# Fitting a nanobody to a YdhG-like surface

How does a binder hold a surface where charged and hydrophobic side chains lie close together? Covering the hydrophobic ones releases water, but any charge buried along the way needs a partner. That is the problem posed by our target, a bacterial YdhG-like domain-containing protein.

The target: MKSREDYGDSAEQWFAALEEPLASLAAELRTLIQKAAPTASECIKWGVPVYEQSGPICSLRTAKNYIALQFHLSGTQLDDPDGLLEGSGKNMRHVKIHVSKEVKKRQFTGWIKQAAKANQQQD

Our starting nanobody: EVQLVESGGGLVQPGRSLTLSCAASGSSIKRVEMGWYRQAPGKQRELVAAIYYDMTKYADSVKGRFTISRDNAKNSIYLQMNSLRPEDTALYYCAREDERNPSYWYWGQGTQVTVSS

Folding the sequences together gives this model.
């Protein structure tokens, strides 16, 4: 049995390694996710923080100037009246967030809760 | 005890296809990520394809040619390898994350794929 570099039991080093302005944005998103899904686990998978409750709910992926909030199993089923979600995958969708003003707290909280609920119903 | 048994490797000509199978035992694969990795002589082991629930991930070098799939009832994953090239020659490993400790992975012994004229 061998450990993988892109997996970990703790996301603390991942968040600590970020530079501003993305560090503050990631911390804001982390808090939002933890409040929306307080029983979800947080770990590193695929080199990013992944939040799970009966399967993956969402993850955070950094790019040069934004963070993507990614929804894995139920991304195509989320209520998205404003068309904020992007992606062409079978189930996965994401939203790109460049600055704090783009954090739609009510909408994102709703998506996280919808994804967590969908995972529990499959359980 | 978790065990992984790969099969389906062999010697094939370029352009042909192979299907690799990995049968898992000891516990269900339903809630864990599984994947195919490969190691060519003198190179580091690299991800080929991974599957976690309905989500899949592929190495760039195999996108469009290889397909990973999962059958929870058979507790198995598969790798359909089409349009094989000599550079796909490697020992192919099945891997599974540990359900309680996602940084720990179980590995099979590997199945050899050789693509040669």
């Amino acid at each position: 049995m061998k450990s993988r570099e892109d997996y970990g039991d703790s996301a603390e080093q991942w968040f600590a390694a970020l530079e501003e302005p993305l560090a503050s944005l990631a911390a804001e998103l982390r808090t939002l996710i933890q409040k929306a899904a307080p029983t979800a686990s947080e770990c590193i998978k695929w080199g990013v923080p992944v939040y799970e409750q009966s399967g993956p709910i969402c993850s955070l992926r950094t790019a040069k100037n934004y963070i993507a909030l990614q929804f894995h199993l139920s991304g195509t089923q989320l209520d998205d009246p404003d068309g904020l979600l992007e992606g062409s995958g079978k189930n996965m969708r994401h939203v790109k967030i460049h600055v704090s003003k783009e954090v739609k707290k009510r909408q994102f909280t709703g998506w996280i809760k919808q994804a967590a609920k969908a995972n529990q119903q499959q359980d | 005890e978790v065990q992984l048994v790969e099969s389906g490797g062999g010697l094939v000509q370029p352009g042909r296809s192979l299907t690799l199978s990995c049968a898992a035992s000891g516990s269900s694969i339903k809630r864990v990520e599984m994947g195919w990795y490969r190691q060519a002589p003198g190179k580091q082991r690299e991800l080929v394809a991974a599957i976690y629930y309905d989500m899949t991930k592929y190495a760039d070098s195999v996108k469009g040619r290889f397909t990973i799939s999962r059958d929870n009832a058979k507790n198995s994953i598969y790798l359909q390898m089409n349009s094989l090239r000599p550079e796909d020659t490697a020992l192919y490993y099945c891997a599974r994350e540990d359900e309680r400790n996602p940084s720990y992975w179980y590995w099979g012994q590997g199945t050899q794929v050789t693509v040669s004229s």

Every structure and every effect on binding here is computed, not measured. We compare each mutant with the baseline, the best design so far, and keep its replacements only if predicted affinity increases.

## The target's N-terminus and hydrophobic patch

We begin in CDR3 with Y104S/Y106I, replacing tyrosines that rest against target M1. Predicted affinity increases, and this becomes the baseline. S104 only grazes target R4 and I106 has no steady partner, but binder K57 now meets target W46. The local contacts don't explain the gain.

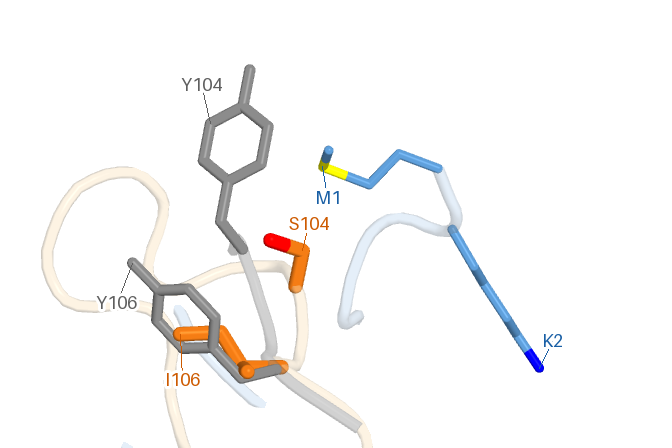
Y104S/Y106I near target M1 and K2, with the old binder overlaid on the new pose, old side chains gray, new ones orange and target residues blue. Dashes in these pictures mark polar contacts in a single prediction; only those that persist from model to model count as bonds in the text.

Next comes M55I/P102K/S104Y. In CDR2, M55 touches target W46 and H72, while P102 skims target R4 and Y7, and S104 skims R4. Predicted affinity increases greatly, so we carry all three forward alongside I106. I55 adds target P56 and L73, K102 makes a backbone hydrogen bond to target R4, and the restored Y104 meets target S3. Binder E97 also gains a salt bridge to R4. Both regions probably fit better, though no single replacement can take the credit.

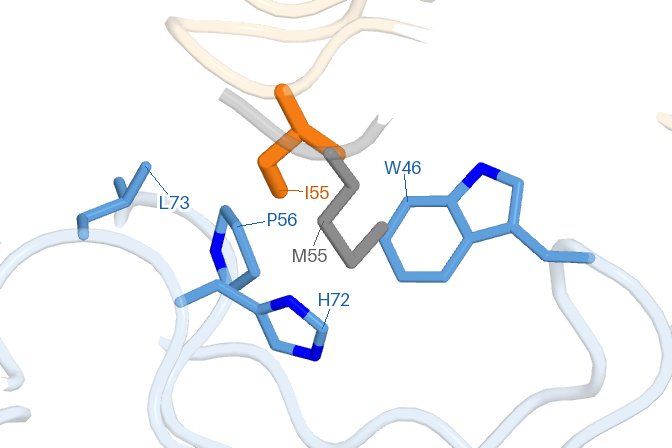
M55I among target W46, P56, H72 and L73.

Consider K30H/Y53L/W105Y, spanning all three loops. K30 brushes the target's C-terminus, Y53 covers target G55, P56 and L73, and W105 leans on target R4. Predicted affinity decreases sharply. Y105 still reaches R4, but L53 misses G55, and binder I55 loses P56 and L73, suggesting looser packing over the patch.

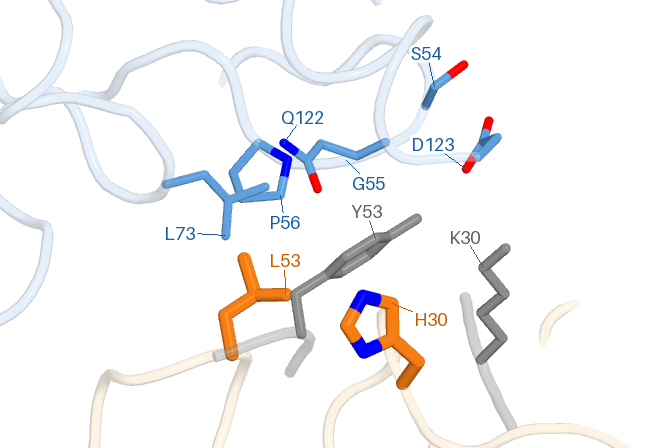
Y53L/K30H with target G55, P56, L73, Q122 and D123.

Y53A/S103E changes the same tyrosine, plus a CDR3 serine whose backbone bonds to that of target R4. The result is a large decrease in predicted affinity. A53 touches target H72 and L73 but leaves G55 and P56, while E103 keeps the backbone bond and sits near target D9. Lost packing and charge repulsion may both contribute.

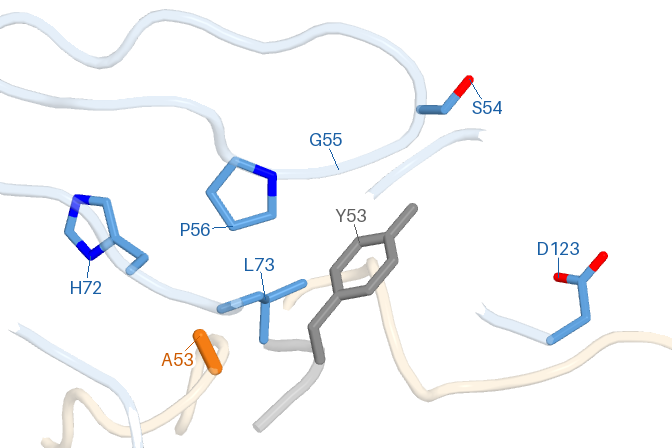
Y53A with target G55, P56, H72 and L73.

## Around target R4

In R31I/K57E/S103T, the old R31, in CDR1, pairs with target D123, K57 with target D6, and S103 with the target backbone at R4. Predicted affinity decreases steeply. I31 has no steady contact, and T103 lacks the backbone bond. E57 forms a salt bridge with R4 as binder E97 loses its own, so the acids may compete.

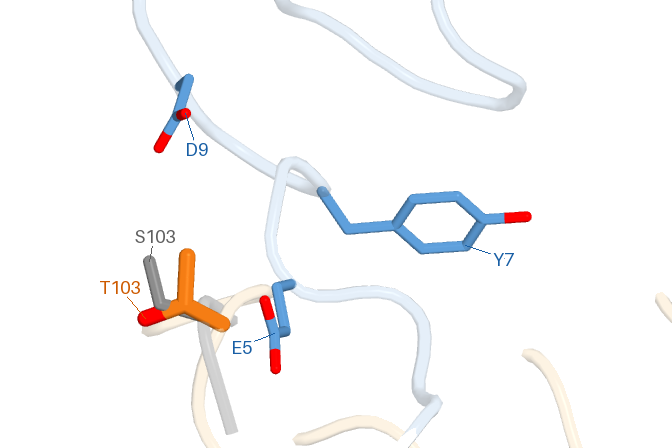
S103T beside target E5, Y7 and D9.

What about I55M/K102P/W105F? I55 sits in the hydrophobic patch, K102 contacts target R4 and Y7, and W105 also meets R4. Predicted affinity decreases greatly. M55 gives up target P56 and L73, and both CDR3 positions let go of R4, as does binder E97. This appears to undo the earlier tightening.

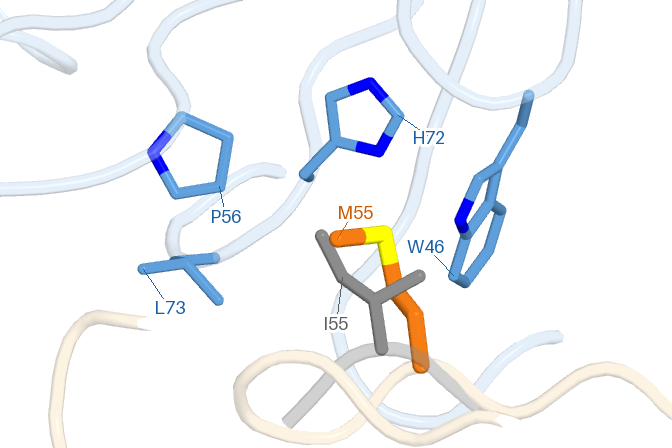
I55M among target W46, P56, H72 and L73.

Now take E33Q/Y52N. E33, in CDR1, forms a salt bridge with target R4, while Y52, in CDR2, hydrogen-bonds to target K45 and E52 and lies against W46 and P56. We see a large decrease in predicted affinity. The nanobody cannot be placed reliably, so blaming the missing charge or ring is conjecture.

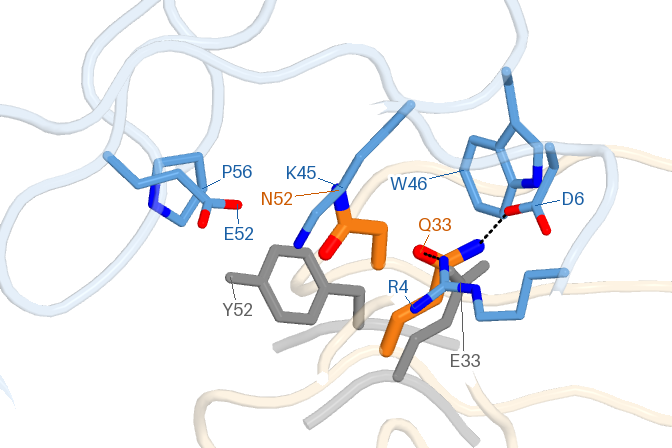
Y52N/E33Q with target R4, K45, W46, E52 and P56.

K57L/Y104K replaces the binder's partners for target D6 and S3. Predicted affinity decreases markedly. L57 turns to target W46 and K104 to target M1, while binder E97 and K102 lose their bonds to R4. The new packing seems a poor exchange for those polar links.

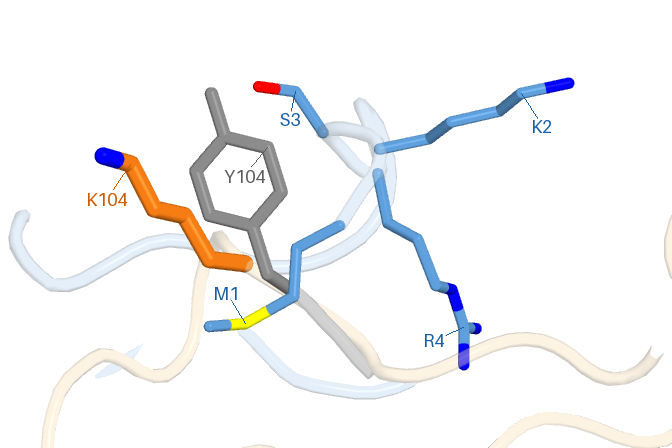
Y104K beside target M1, K2, S3 and R4.

## The target's C-terminus and the neighboring patch

K30T/R31N alters CDR1, where K30 lightly touches target Q122 and D123, and R31 pairs with D123. Predicted affinity decreases. Neither new side chain holds a steady contact, which suggests that positive charge is useful beside the target's acidic end.

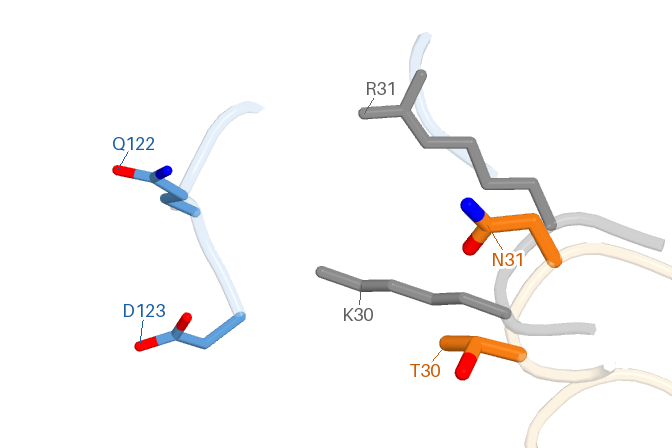
K30T/R31N near target Q122 and D123.

With I55M/K102G/Y104D, we change the isoleucine in the patch and CDR3 residues touching target S3, R4 and Y7. Here predicted affinity decreases sharply. M55 misses target L73, G102 and D104 disengage, and binder S103 loses its backbone bond. Glycine's flexibility may help loosen the loop.

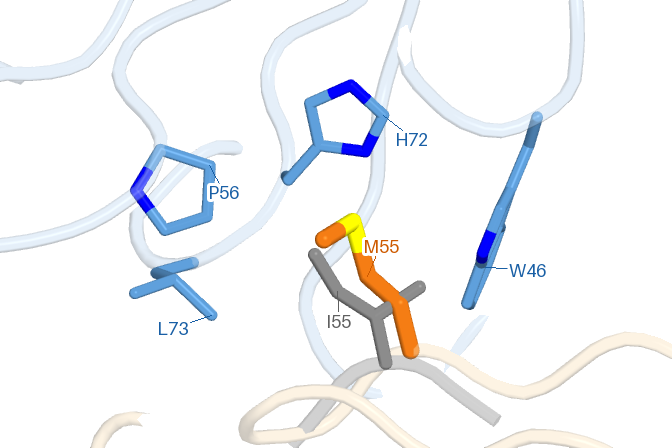
I55M with target W46, P56, H72 and L73.

Y53F/T56I/W105F involves the tyrosine over target P56, a CDR2 threonine without a steady partner, and the tryptophan against target R4. The decrease in predicted affinity is large. Yet both phenylalanines keep the old contacts, and binder E97 merely stops packing against R4. The contacts leave this result largely unexplained.

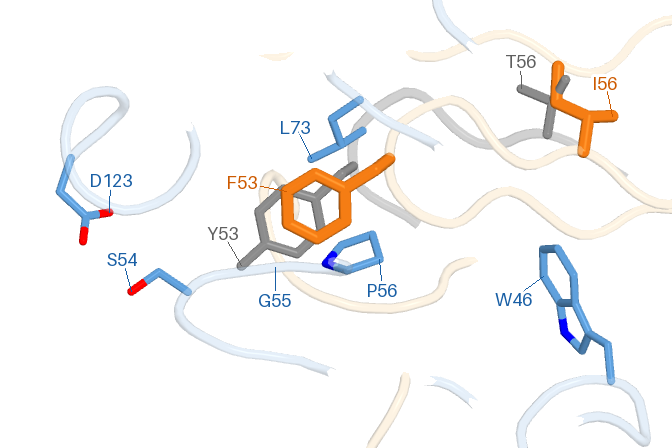
Y53F/T56I with target W46, G55, P56 and L73.

R31H/E33G acts on CDR1's salt bridges to target D123 and R4. Predicted affinity decreases greatly, and no trustworthy arrangement of the complex emerges. Lost charge pairing is a plausible cause, but we have no contacts to inspect.

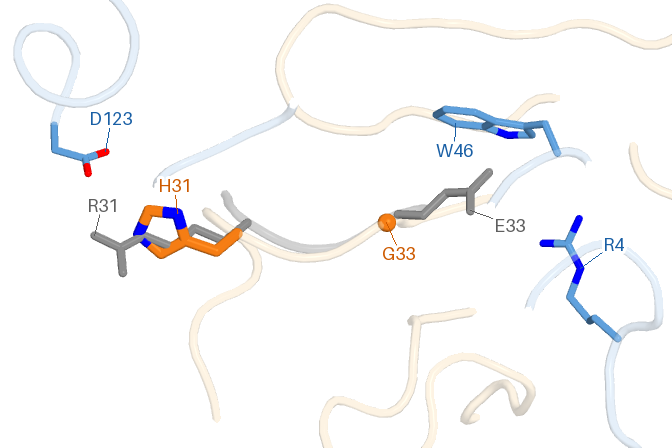
E33G/R31H with target R4, W46 and D123.

## The CDR2 rim and the CDR3 edge

In D54I/Y104Q, the old D54 grazes target L73 and N91, and Y104 rests on target S3. Predicted affinity decreases steeply. I54 sits more firmly against L73 and N91, but Q104 only skims target R4, and binder K57 and E97 lose their salt bridges to D6 and R4. Those losses probably outweigh the added packing.

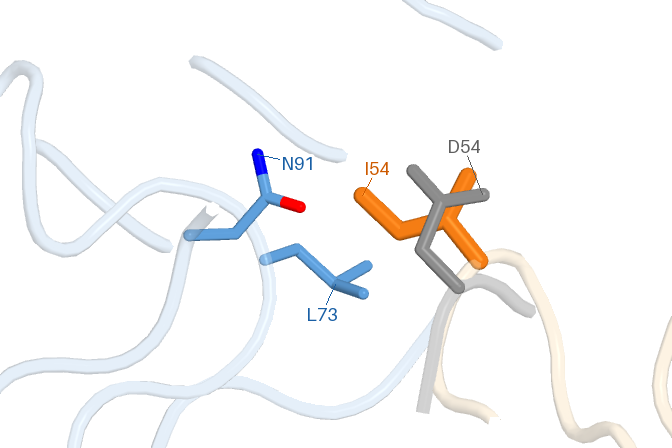
D54I beside target L73 and N91.

E33A/Y104T exchanges an acid paired with target R4 and the tyrosine on target S3. A large decrease in predicted affinity follows. A33 touches target Y7 and W46, and T104 finds target M1. Binder E97 also releases R4, which may leave that arginine's charge poorly compensated.

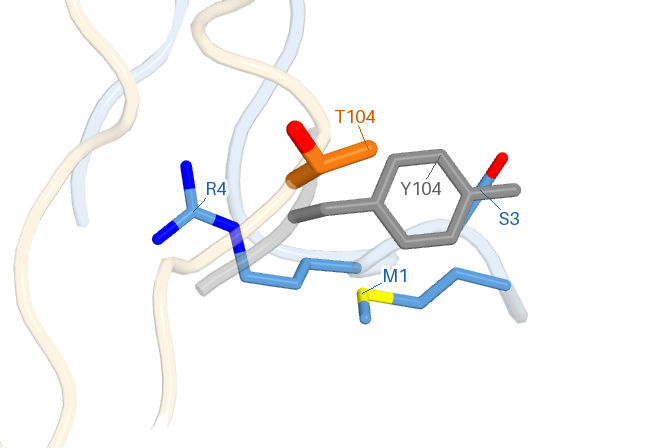
Y104T near target M1, S3 and R4.

Turn to D54G/S103P/Y104S, at positions that graze target L73 and N91, bond to R4 and touch S3, respectively. Predicted affinity decreases strongly. P103 preserves the backbone bond, but S104 has no steady partner, and binder E33 and K57 lose their salt bridges. The backbone bond alone is apparently insufficient.

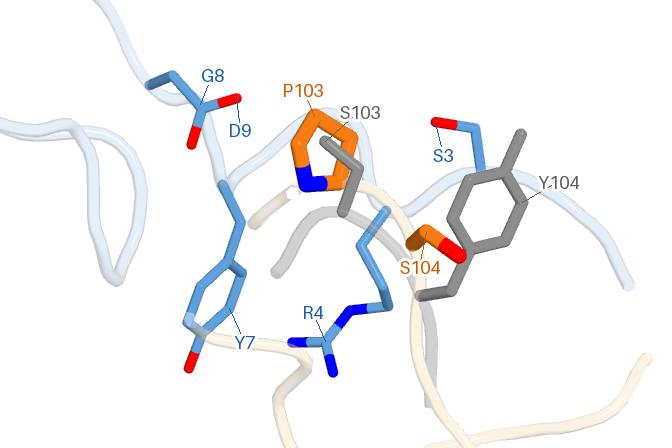
S103P/Y104S with target S3, R4, Y7, G8 and D9.

R31S/Y52W/D54P changes the partner of target D123, the tyrosine bonded to target K45 and E52, and the aspartate near target N91. Predicted affinity decreases sharply. S31 lacks the salt bridge, and W52 reaches target V50 but forms neither hydrogen bond. P54 settles against target H72, L73 and N91 while binder Y53 leaves the patch, perhaps because the loop is reshaped.

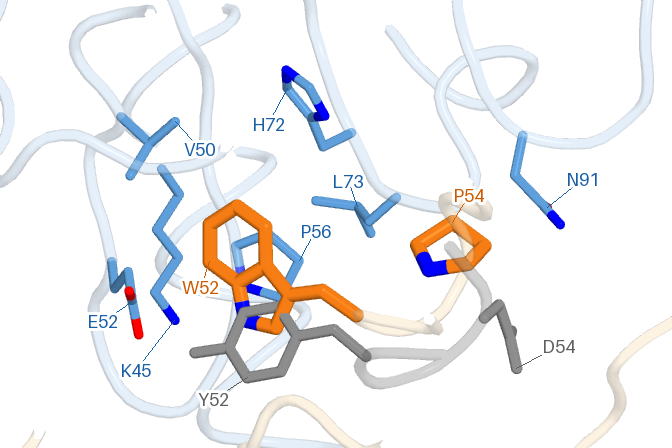
Y52W/D54P with target K45, V50, E52, H72, L73 and N91.

In Y53W/K102S, the outgoing tyrosine covers target G55, P56 and L73, and the lysine contacts target R4 and Y7. Predicted affinity decreases greatly. The binder's placement is too uncertain to tell whether the larger ring crowds the patch or CDR3 slips.

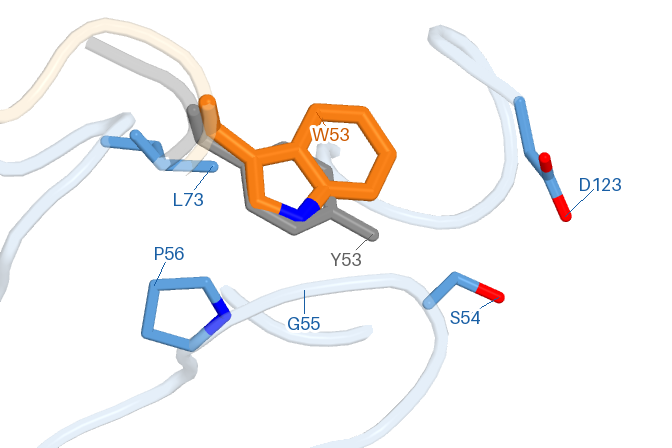
Y53W with target S54, G55, P56 and L73.

## The whole interface

Our best design is the second mutant, which differs from the start by M55I/P102K/Y106I. Its predicted affinity is far higher, although confidence in the modelled interface is only moderate.

Its sequence: EVQLVESGGGLVQPGRSLTLSCAASGSSIKRVEMGWYRQAPGKQRELVAAIYYDITKYADSVKGRFTISRDNAKNSIYLQMNSLRPEDTALYYCAREDERNKSYWIWGQGTQVTVSS

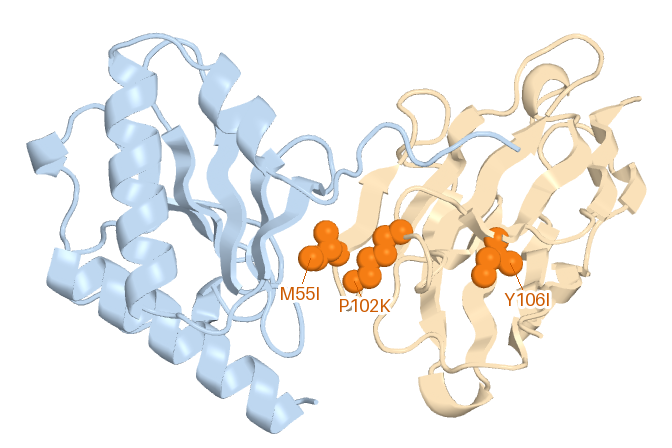
The final complex, with the target pale blue, the binder pale orange and M55I/P102K/Y106I as orange spheres.

So what does this target want? Most replacements come in groups, so our preferences at single positions are inferences. Over target W46, P56, H72 and L73, the predictions favor a CDR2 with a hydrogen-bonding tyrosine at 52, another tyrosine at 53 and a branched, hydrophobic isoleucine at 55.

Around target R4, they favor acids at binder positions 33 and 97, backbone hydrogen bonds from K102 and S103, and the aromatic Y104 and W105 along the target's N-terminal stretch. Binder R31 and K57 supply positive partners for target D123 and D6.

The predictions argue against neutralizing those charges, placing an acid beside target D9, or treating aromatic rings as interchangeable. Above all, they favor filling the hydrophobic patch while keeping the salt bridges around it.